Biochemist: The target is the C-terminal region of a TonB protein from Mucilaginibacter.

Target sequence: MKKTLILLFLACVSYQVSAQKSINIADTIVAGSIEKSCPGGFEAFKLYIKKNVRVPAIAFENHKVGTTYVSFIIEPDGSVSHVCTIFAAGSGMDEEVVRAISNSKNWSPVVIDNNPVRSFCRAGVQFFADFNKNSMWVDAKQID

Starting minibinder sequence: QELSEDEIIELKIALDKAIFKLAQEEQKENGGGEPSEELLKRFQKKYTKEELKEIKKLAKENGMSYIEAAKEFLKNQ

In silico complex, binder last:
Amino acid sequence: MKKTLILLFLACVSYQVSAQKSINIADTIVAGSIEKSCPGGFEAFKLYIKKNVRVPAIAFENHKVGTTYVSFIIEPDGSVSHVCTIFAAGSGMDEEVVRAISNSKNWSPVVIDNNPVRSFCRAGVQFFADFNKNSMWVDAKQID
Amino acid sequence: QELSEDEIIELKIALDKAIFKLAQEEQKENGGGEPSEELLKRFQKKYTKEELKEIKKLAKENGMSYIEAAKEFLKNQ
């Protein structure tokens, strides 16, 4: 038991040291690409946004349109962190976008020298309205 | 002094927010609205680590937030 744990710890430390040594310090956090890191590309990301971002009731009631712009980090394990609104659309729309992106999973991280690394991504999520049909919908907007 | 990973993330976010704030201020003078396509292209500019360090230094020296320092940095471009 303790020998097995020590071996797992040493292997983990060796992996971390090797990964750190291969990554250029000047590029600690690389530029990401949703097209490359979302399985199925940007089109798959658009479908995810359409399916998982909902128009808040107050935005729908007031026929609010706009674009939420966000930044986020794709982690080496394929999760997302540091989801931040960089430009707000308001009326609860930004919170829905942040929630949806924060819950996204299975991203393909950027790989440098066989080591997955963190990457910085940006996205727009646009809210549309058709006032004649009293309808609203969302779509992703590529900004990188 | 080298920037930590967390500082790099904070400074990149501050720059993005500062770009939007400057464009929004300009657009308010002209009637408001969504950010222009020209503004969206400014997100594509990559800022060097040295530029991020400059923003951090400006914030510290003047007791201002990273966003305010990034705005001043951008105005002096």
């Amino acid at each position: 038991m303790k020998k097995t744990l020590i071996l797992l710890f040493l292997a983990c430390v060796s992996y971390q040291v090797s990964a750190q040594k291969s990554i250029n310090i000047a590029d600690t956090i690389v530029a990401g690409s949703i097209e490359k890191s979302c399985p199925g590309g940007f089109e798959a990301f658009k479908l995810y946004i359409k399916k998982n971002v909902r128009v808040p009731a107050i935005a729908f009631e007031n026929h609010k349109v706009g674009t939420t712009y966000v930044s986020f980090i794709i982690e080496p394990d394929g999760s997302v962190s540091h989801v931040c609104t960089i430009f707000a659309a308001g009326s609860g729309m930004d919170e829905e976008v942040v929630r949806a992106i924060s819950n996204s999973k299975n991203w393909s991280p950027v790989v440098i020298d066989n080591n997955p690394v963190r990457s910085f991504c940006r996205a727009g999520v646009q809210f549309f309205a058709d006032f004649n049909k009293n309808s609203m919908w969302v779509d992703a907007k590529q900004i990188d | 002094q080298e920037l930590s990973e967390d500082e790099i993330i904070e400074l990149k976010i501050a720059l993005d927010k500062a770009i939007f704030k400057l464009a929004q201020e300009e657009q308010k003078e002209n009637g408001g609205g969504e950010p222009s396509e020209e503004l969206l292209k400014r997100f594509q500019k990559k800022y060097t680590k040295e530029e991020l360090k400059e923003i951090k230094k400006l914030a510290k020296e003047n007791g201002m937030s990273y966003i305010e320092a990034a705005k001043e940095f951008l105005k002096n471009q």

Structural biologist: Every structure and effect on binding here is a model's prediction, presumably a sensible guess, but not a measurement.

Biochemist: What does K17N do in the binder's first helix?

Structural biologist: It underperforms the starting design by a wide margin in silico. K17 lies against the target's I86, and with asparagine there, the binder cannot be placed reliably on the target. Lysine's long hydrocarbon stem may supply a nonpolar contact that a short amide cannot. The starting design remains our reference, the best design so far, on which each change is made.

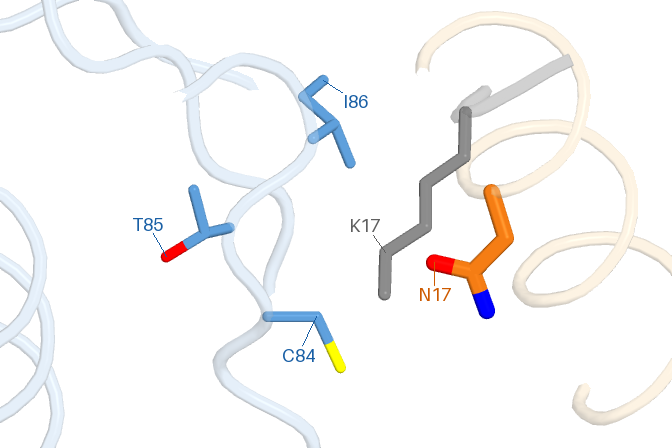
The K17N change near target C84, T85 and I86, with the old side chain in gray, the new one in orange and target residues in blue. Each close-up shows one of several predicted models, with close polar atoms joined by dashes; the text goes by what most predictions agree on, which may be fewer bonds.

Biochemist: And I13T, a turn earlier in that helix?

Structural biologist: That is computed to be about neutral. I13 touches the target's C84 and F120, while the smaller, more polar threonine reaches only C84. The contact with F120 seems dispensable from this position. The reference keeps isoleucine.

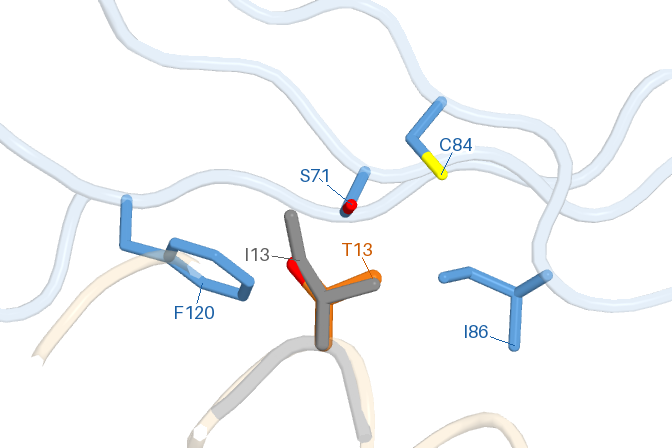
The I13T change, shown with target S71, C84, I86 and F120.

Biochemist: How does F43W fare in the binder's second helix?

Structural biologist: This design is predicted to bind more tightly, and it becomes the reference. F43 rests against the target's I86 and R122, with a backbone hydrogen bond to R122. Tryptophan keeps all of that and also reaches target Y69, V70 and I143, so its larger ring system probably covers this mostly nonpolar patch more fully.

Elsewhere, binder D6 gains a salt bridge to target R118, and binder Q44 meets I143. On the other hand, binder F20 loses touch with Y69, binder D16 no longer nestles against R122, and binder K12 comes close to that arginine's like charge.

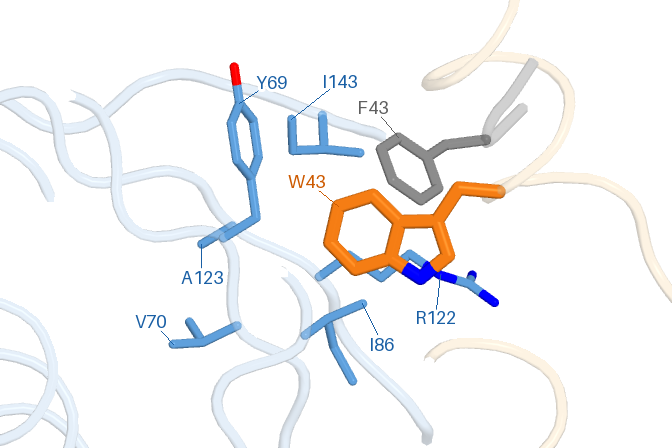
The F43W change amid target Y69, V70, I86, R122, A123 and I143.

Biochemist: With W43 in place, what about K17E?

Structural biologist: It is computed to be strongly unfavorable, so K17 stays. Where lysine leans on target I86, glutamate leaves the complex without a dependable predicted arrangement. Since a neutral amide and an acid both do poorly, lysine's reach, its positive charge or both may matter.

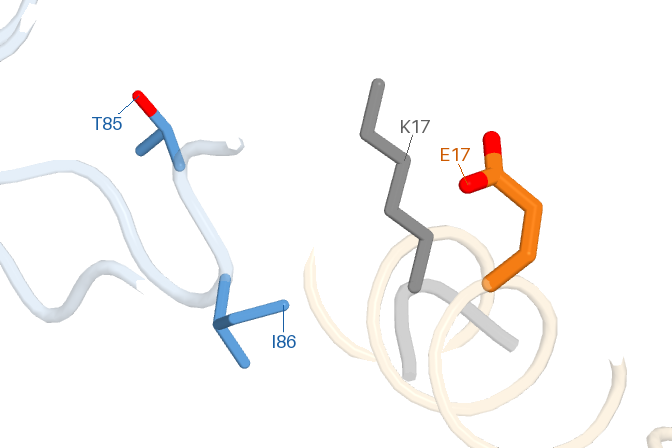
The K17E change beside target T85 and I86.

Biochemist: What happens next door with D16S?

Structural biologist: It outperforms the reference in silico and is carried forward. D16 contacts target I86 and forms a salt bridge with target R122. Serine keeps the I86 contact and gives up the bridge, while binder K12 no longer sits close to R122. Relief of that repulsion may help, and a small neutral side chain may be easier to bury beside I86, but both explanations are inferences.

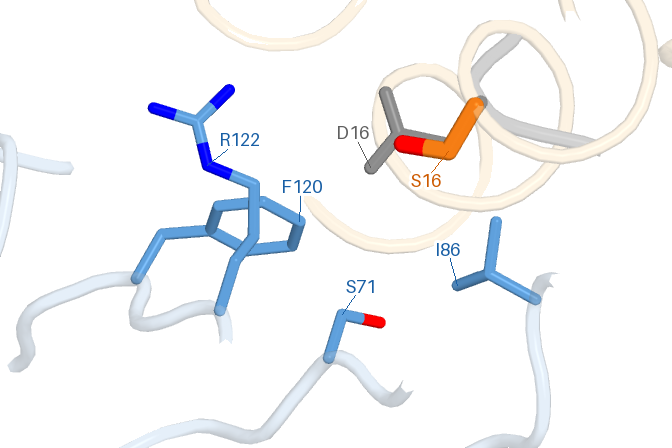
The D16S change with target S71, I86, F120 and R122.

Biochemist: How does W43Y compare, back in the second helix?

Structural biologist: Predicted binding is much weaker. Tyrosine retains the target contacts with I86, R122 and I143, including the backbone hydrogen bond, but loses Y69 and V70. Binder K46 settles against target A31, while binder D6 loses its bridge to target R118. A single ring with a polar hydroxyl apparently fills this site less well than an indole. The reference keeps W43.

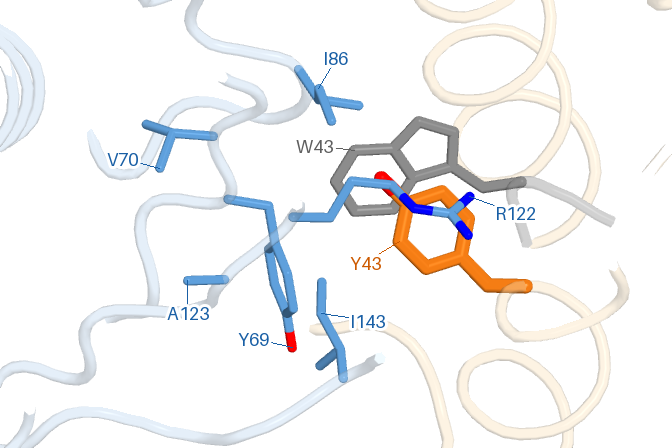
The W43Y change among target Y69, V70, I86, R122, A123 and I143.

Biochemist: What about K46E, in the loop after that helix?

Structural biologist: The charge reversal is computed to be favorable. K46 only grazes target A31, whereas glutamate sits against it and forms a salt bridge with target R122. An acid plausibly suits the neighborhood of that arginine better than another positive charge. Binder E37 also gains a bridge to target K141. The reference now carries F43W/D16S/K46E.

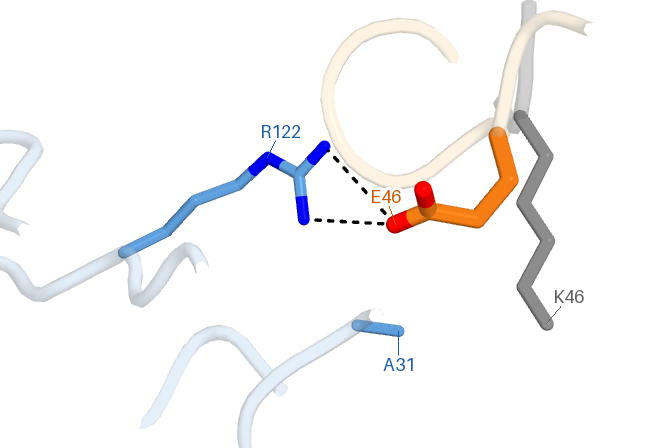
The K46E change next to target A31 and R122.

Biochemist: And W43Y on this background, with E46 present?

Structural biologist: It again underperforms badly in silico. Tryptophan spans target Y69, V70, I86, R122 and I143, but here tyrosine holds no consistent contact and the binder shifts. Binder D6, K12 and I13 part from target R118, I29 and C84, respectively. W43 stays, and the results on both backgrounds suggest that it anchors the second helix.

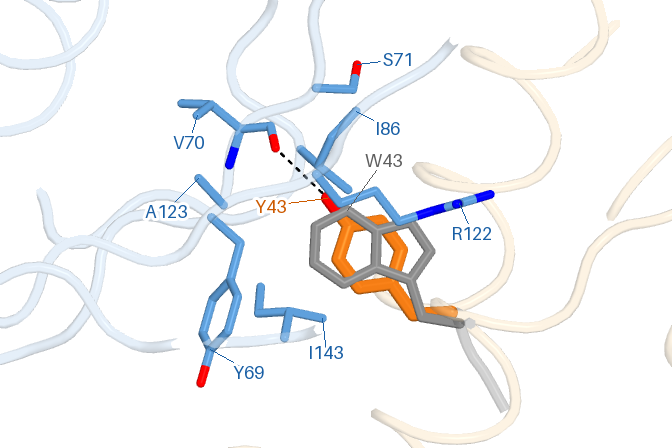
The W43Y change in the E46 background, with target Y69, V70, S71, I86, R122, A123 and I143.

Biochemist: Near the start of the first helix, what does E5Q do?

Structural biologist: That design is predicted to bind far more weakly and is set aside. E5 lies against target I29 and pairs with target R118. Glutamine is similar in size but uncharged, and it makes no lasting contact. The binder moves, and even its second helix is affected: E37 loses target K141, and L40 loses target I143. The charge pair at E5 may help set the binder's overall position.

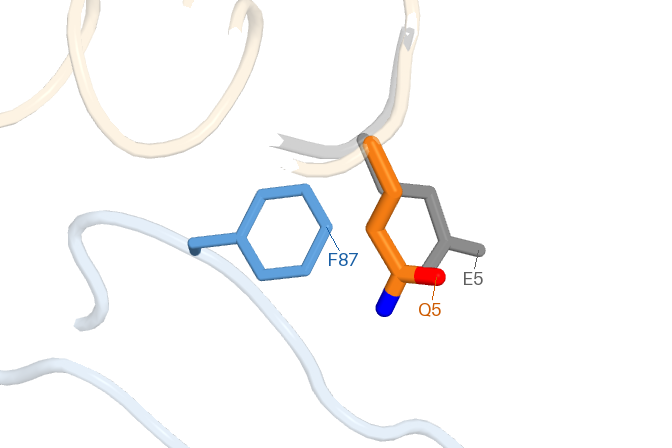
The E5Q change and target F87, with the reference binder overlaid on the variant's pose.

Biochemist: How about E37Y in the second helix?

Structural biologist: It performs about level with the reference in silico and is not adopted. The salt bridge from E37 to target K141 goes, and tyrosine merely brushes target D144. Binder K12 also loses target I29. However, E34 in the binder's preceding loop now pairs with K141, which may compensate.

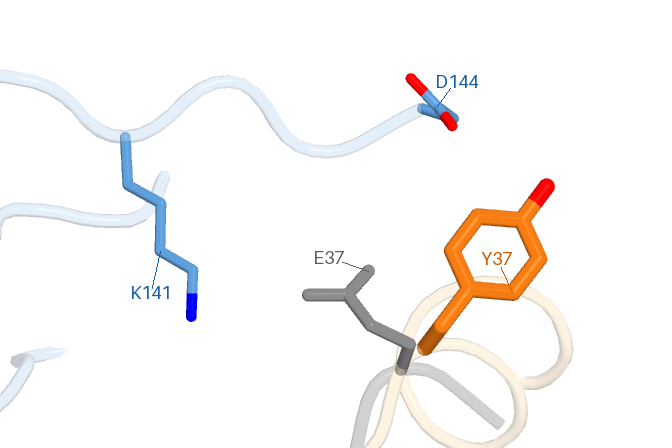
The E37Y change near target K141 and D144.

Biochemist: What does K49R do in the third helix?

Structural biologist: Predicted binding is essentially unchanged. Lysine skims target D27 and T28, and arginine skims target N24, as might be expected at the edge of an interface. Binder D6 loses its bridge to target R118 with little apparent cost, suggesting that this pair is secondary. The reference keeps K49.

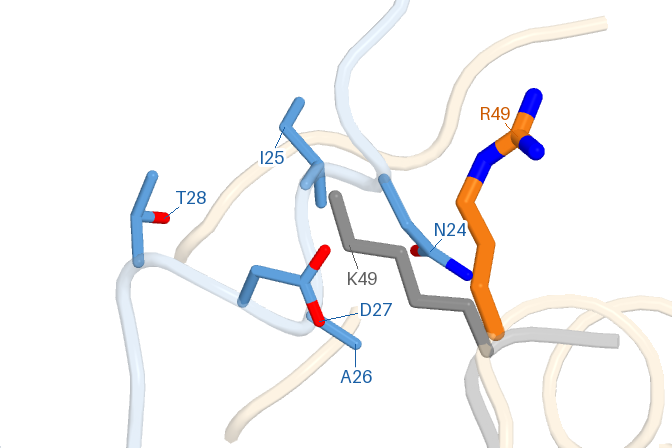
The K49R change alongside target N24, I25, A26, D27 and T28.

Biochemist: And I9T, in the first helix?

Structural biologist: It is computed to be highly unfavorable, so I9 is retained. Isoleucine fits against target I29, I73 and H82, while the threonine design has no trustworthy placement. Threonine keeps the branched shape but is smaller and carries a hydroxyl, probably a poor match for this largely nonpolar cluster. The same substitution is tolerated at binder position 13, so its cost depends on the surroundings.

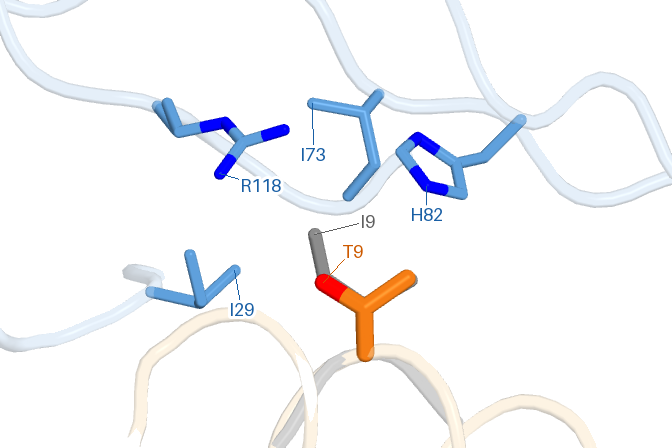
The I9T change with target I29, I73, H82 and R118, the variant overlaid on the reference pose.

Biochemist: Farther along that helix, what comes of F20V?

Structural biologist: The design is predicted to bind much more weakly. In the current reference, F20 touches target Y69, I86 and F87, but valine reaches only F87. Binder K17 and Q24 also lose their respective contacts with I86 and F87, and the bridge from binder E37 to target K141 disappears. The broad aromatic ring seems to support the packing around it in a way that valine cannot. F20 stays.

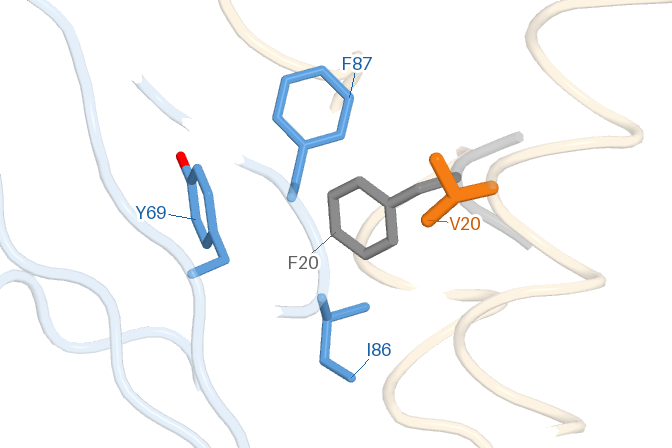
The F20V change facing target Y69, I86 and F87.

Biochemist: What is the effect of E5M?

Structural biologist: It greatly underperforms in silico, leaving the reference as it is. In place of glutamate's contacts with target I29 and R118, methionine meets target F87 in a repositioned complex. Binder D6, I8 and K17 separate from target R118, I29 and I86, respectively. A flexible nonpolar side chain apparently cannot stand in for the acid.

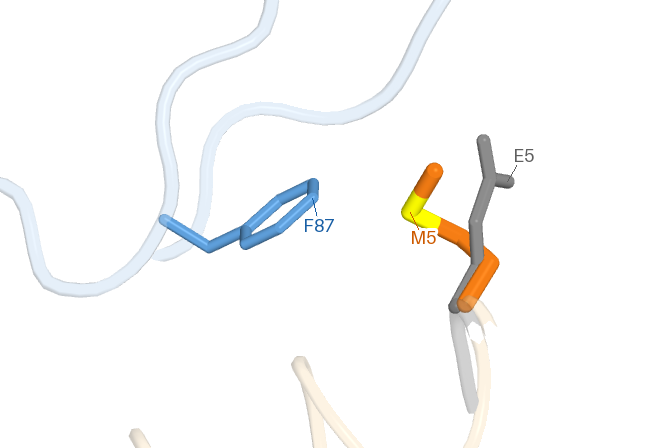
The E5M change and target F87, with the reference binder superimposed on the variant's pose.

Biochemist: How does E37Q do in the second helix?

Structural biologist: This change is computed to be very unfavorable and is not kept. Glutamine loses the salt bridge to target K141 and finds no stable partner. That loss alone cannot explain the result, because tyrosine also gives up the bridge and is tolerated. One possible difference is that binder E34 takes over K141 in the tyrosine design, and no such replacement appears here.

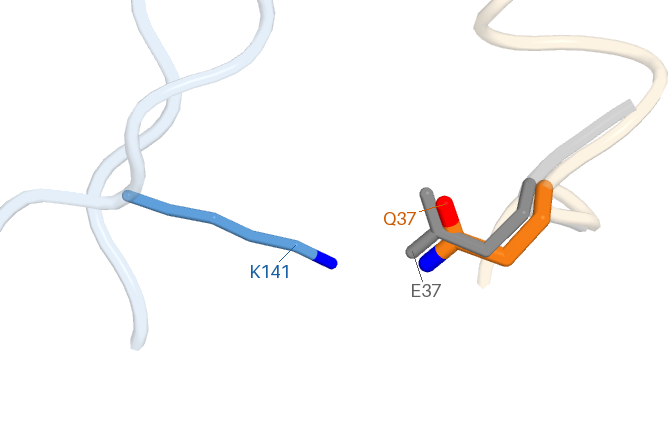
The E37Q change beside target K141.

Biochemist: What about E5K in the first helix?

Structural biologist: Far weaker binding is predicted, and the reference stands. With lysine replacing the glutamate that contacts target I29 and R118, no convincing bound arrangement emerges. Repulsion from R118 could contribute, but glutamine and methionine also do poorly, so the likely common cause is the missing negative charge.

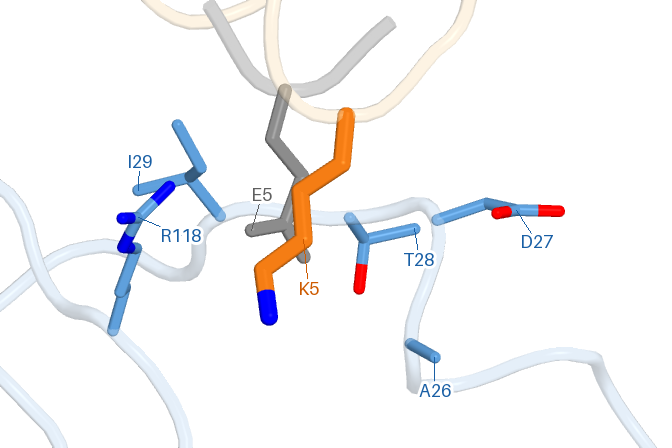
The E5K change with target A26, D27, T28, I29 and R118.

Biochemist: Which design comes out best overall?

Structural biologist: The one carrying D16S/F43W/K46E. It far outperforms the starting design in silico, and its interface is predicted with confidence.

Final sequence: QELSEDEIIELKIALSKAIFKLAQEEQKENGGGEPSEELLKRWQKEYTKEELKEIKKLAKENGMSYIEAAKEFLKNQ

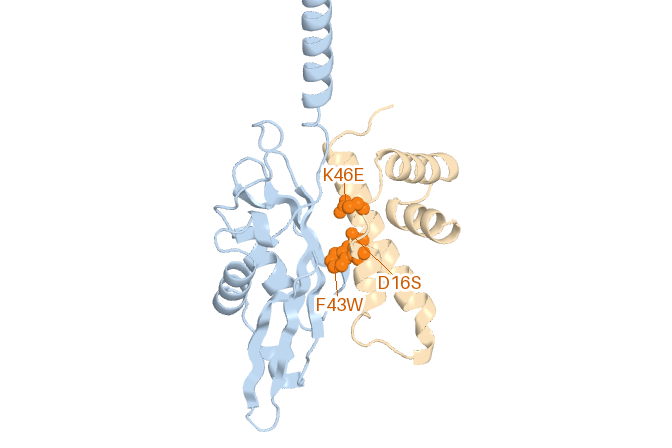
The whole final complex, with the target in pale blue, the binder in pale orange and the side chains changed by D16S/F43W/K46E as orange spheres.

Biochemist: So what does this target want from a binder?

Structural biologist: The predictions favor substantial nonpolar side chains along the first two helices. On the binder, that means isoleucine at position 9 against target I29, I73 and H82, an aromatic ring at 20 against target Y69, I86 and F87, and tryptophan at 43, reaching target Y69 and V70 as well as I86, R122 and I143. Beside target I86, they favor a long lysine at binder position 17 and a small, neutral serine over aspartate at 16.

Around that core, they favor well-placed acids facing the target's basic residues: binder E5 with R118, E46 with R122, and E37 with K141, although binder E34 may be able to fill that last role. Binder positions 13 and 49 look more forgiving, on the evidence of one change each. The changes to avoid, by these predictions, are removing the negative charge at 5, putting glutamine at 37, replacing K17 with a shorter polar or acidic residue, and shrinking the side chains at 9, 20 or 43.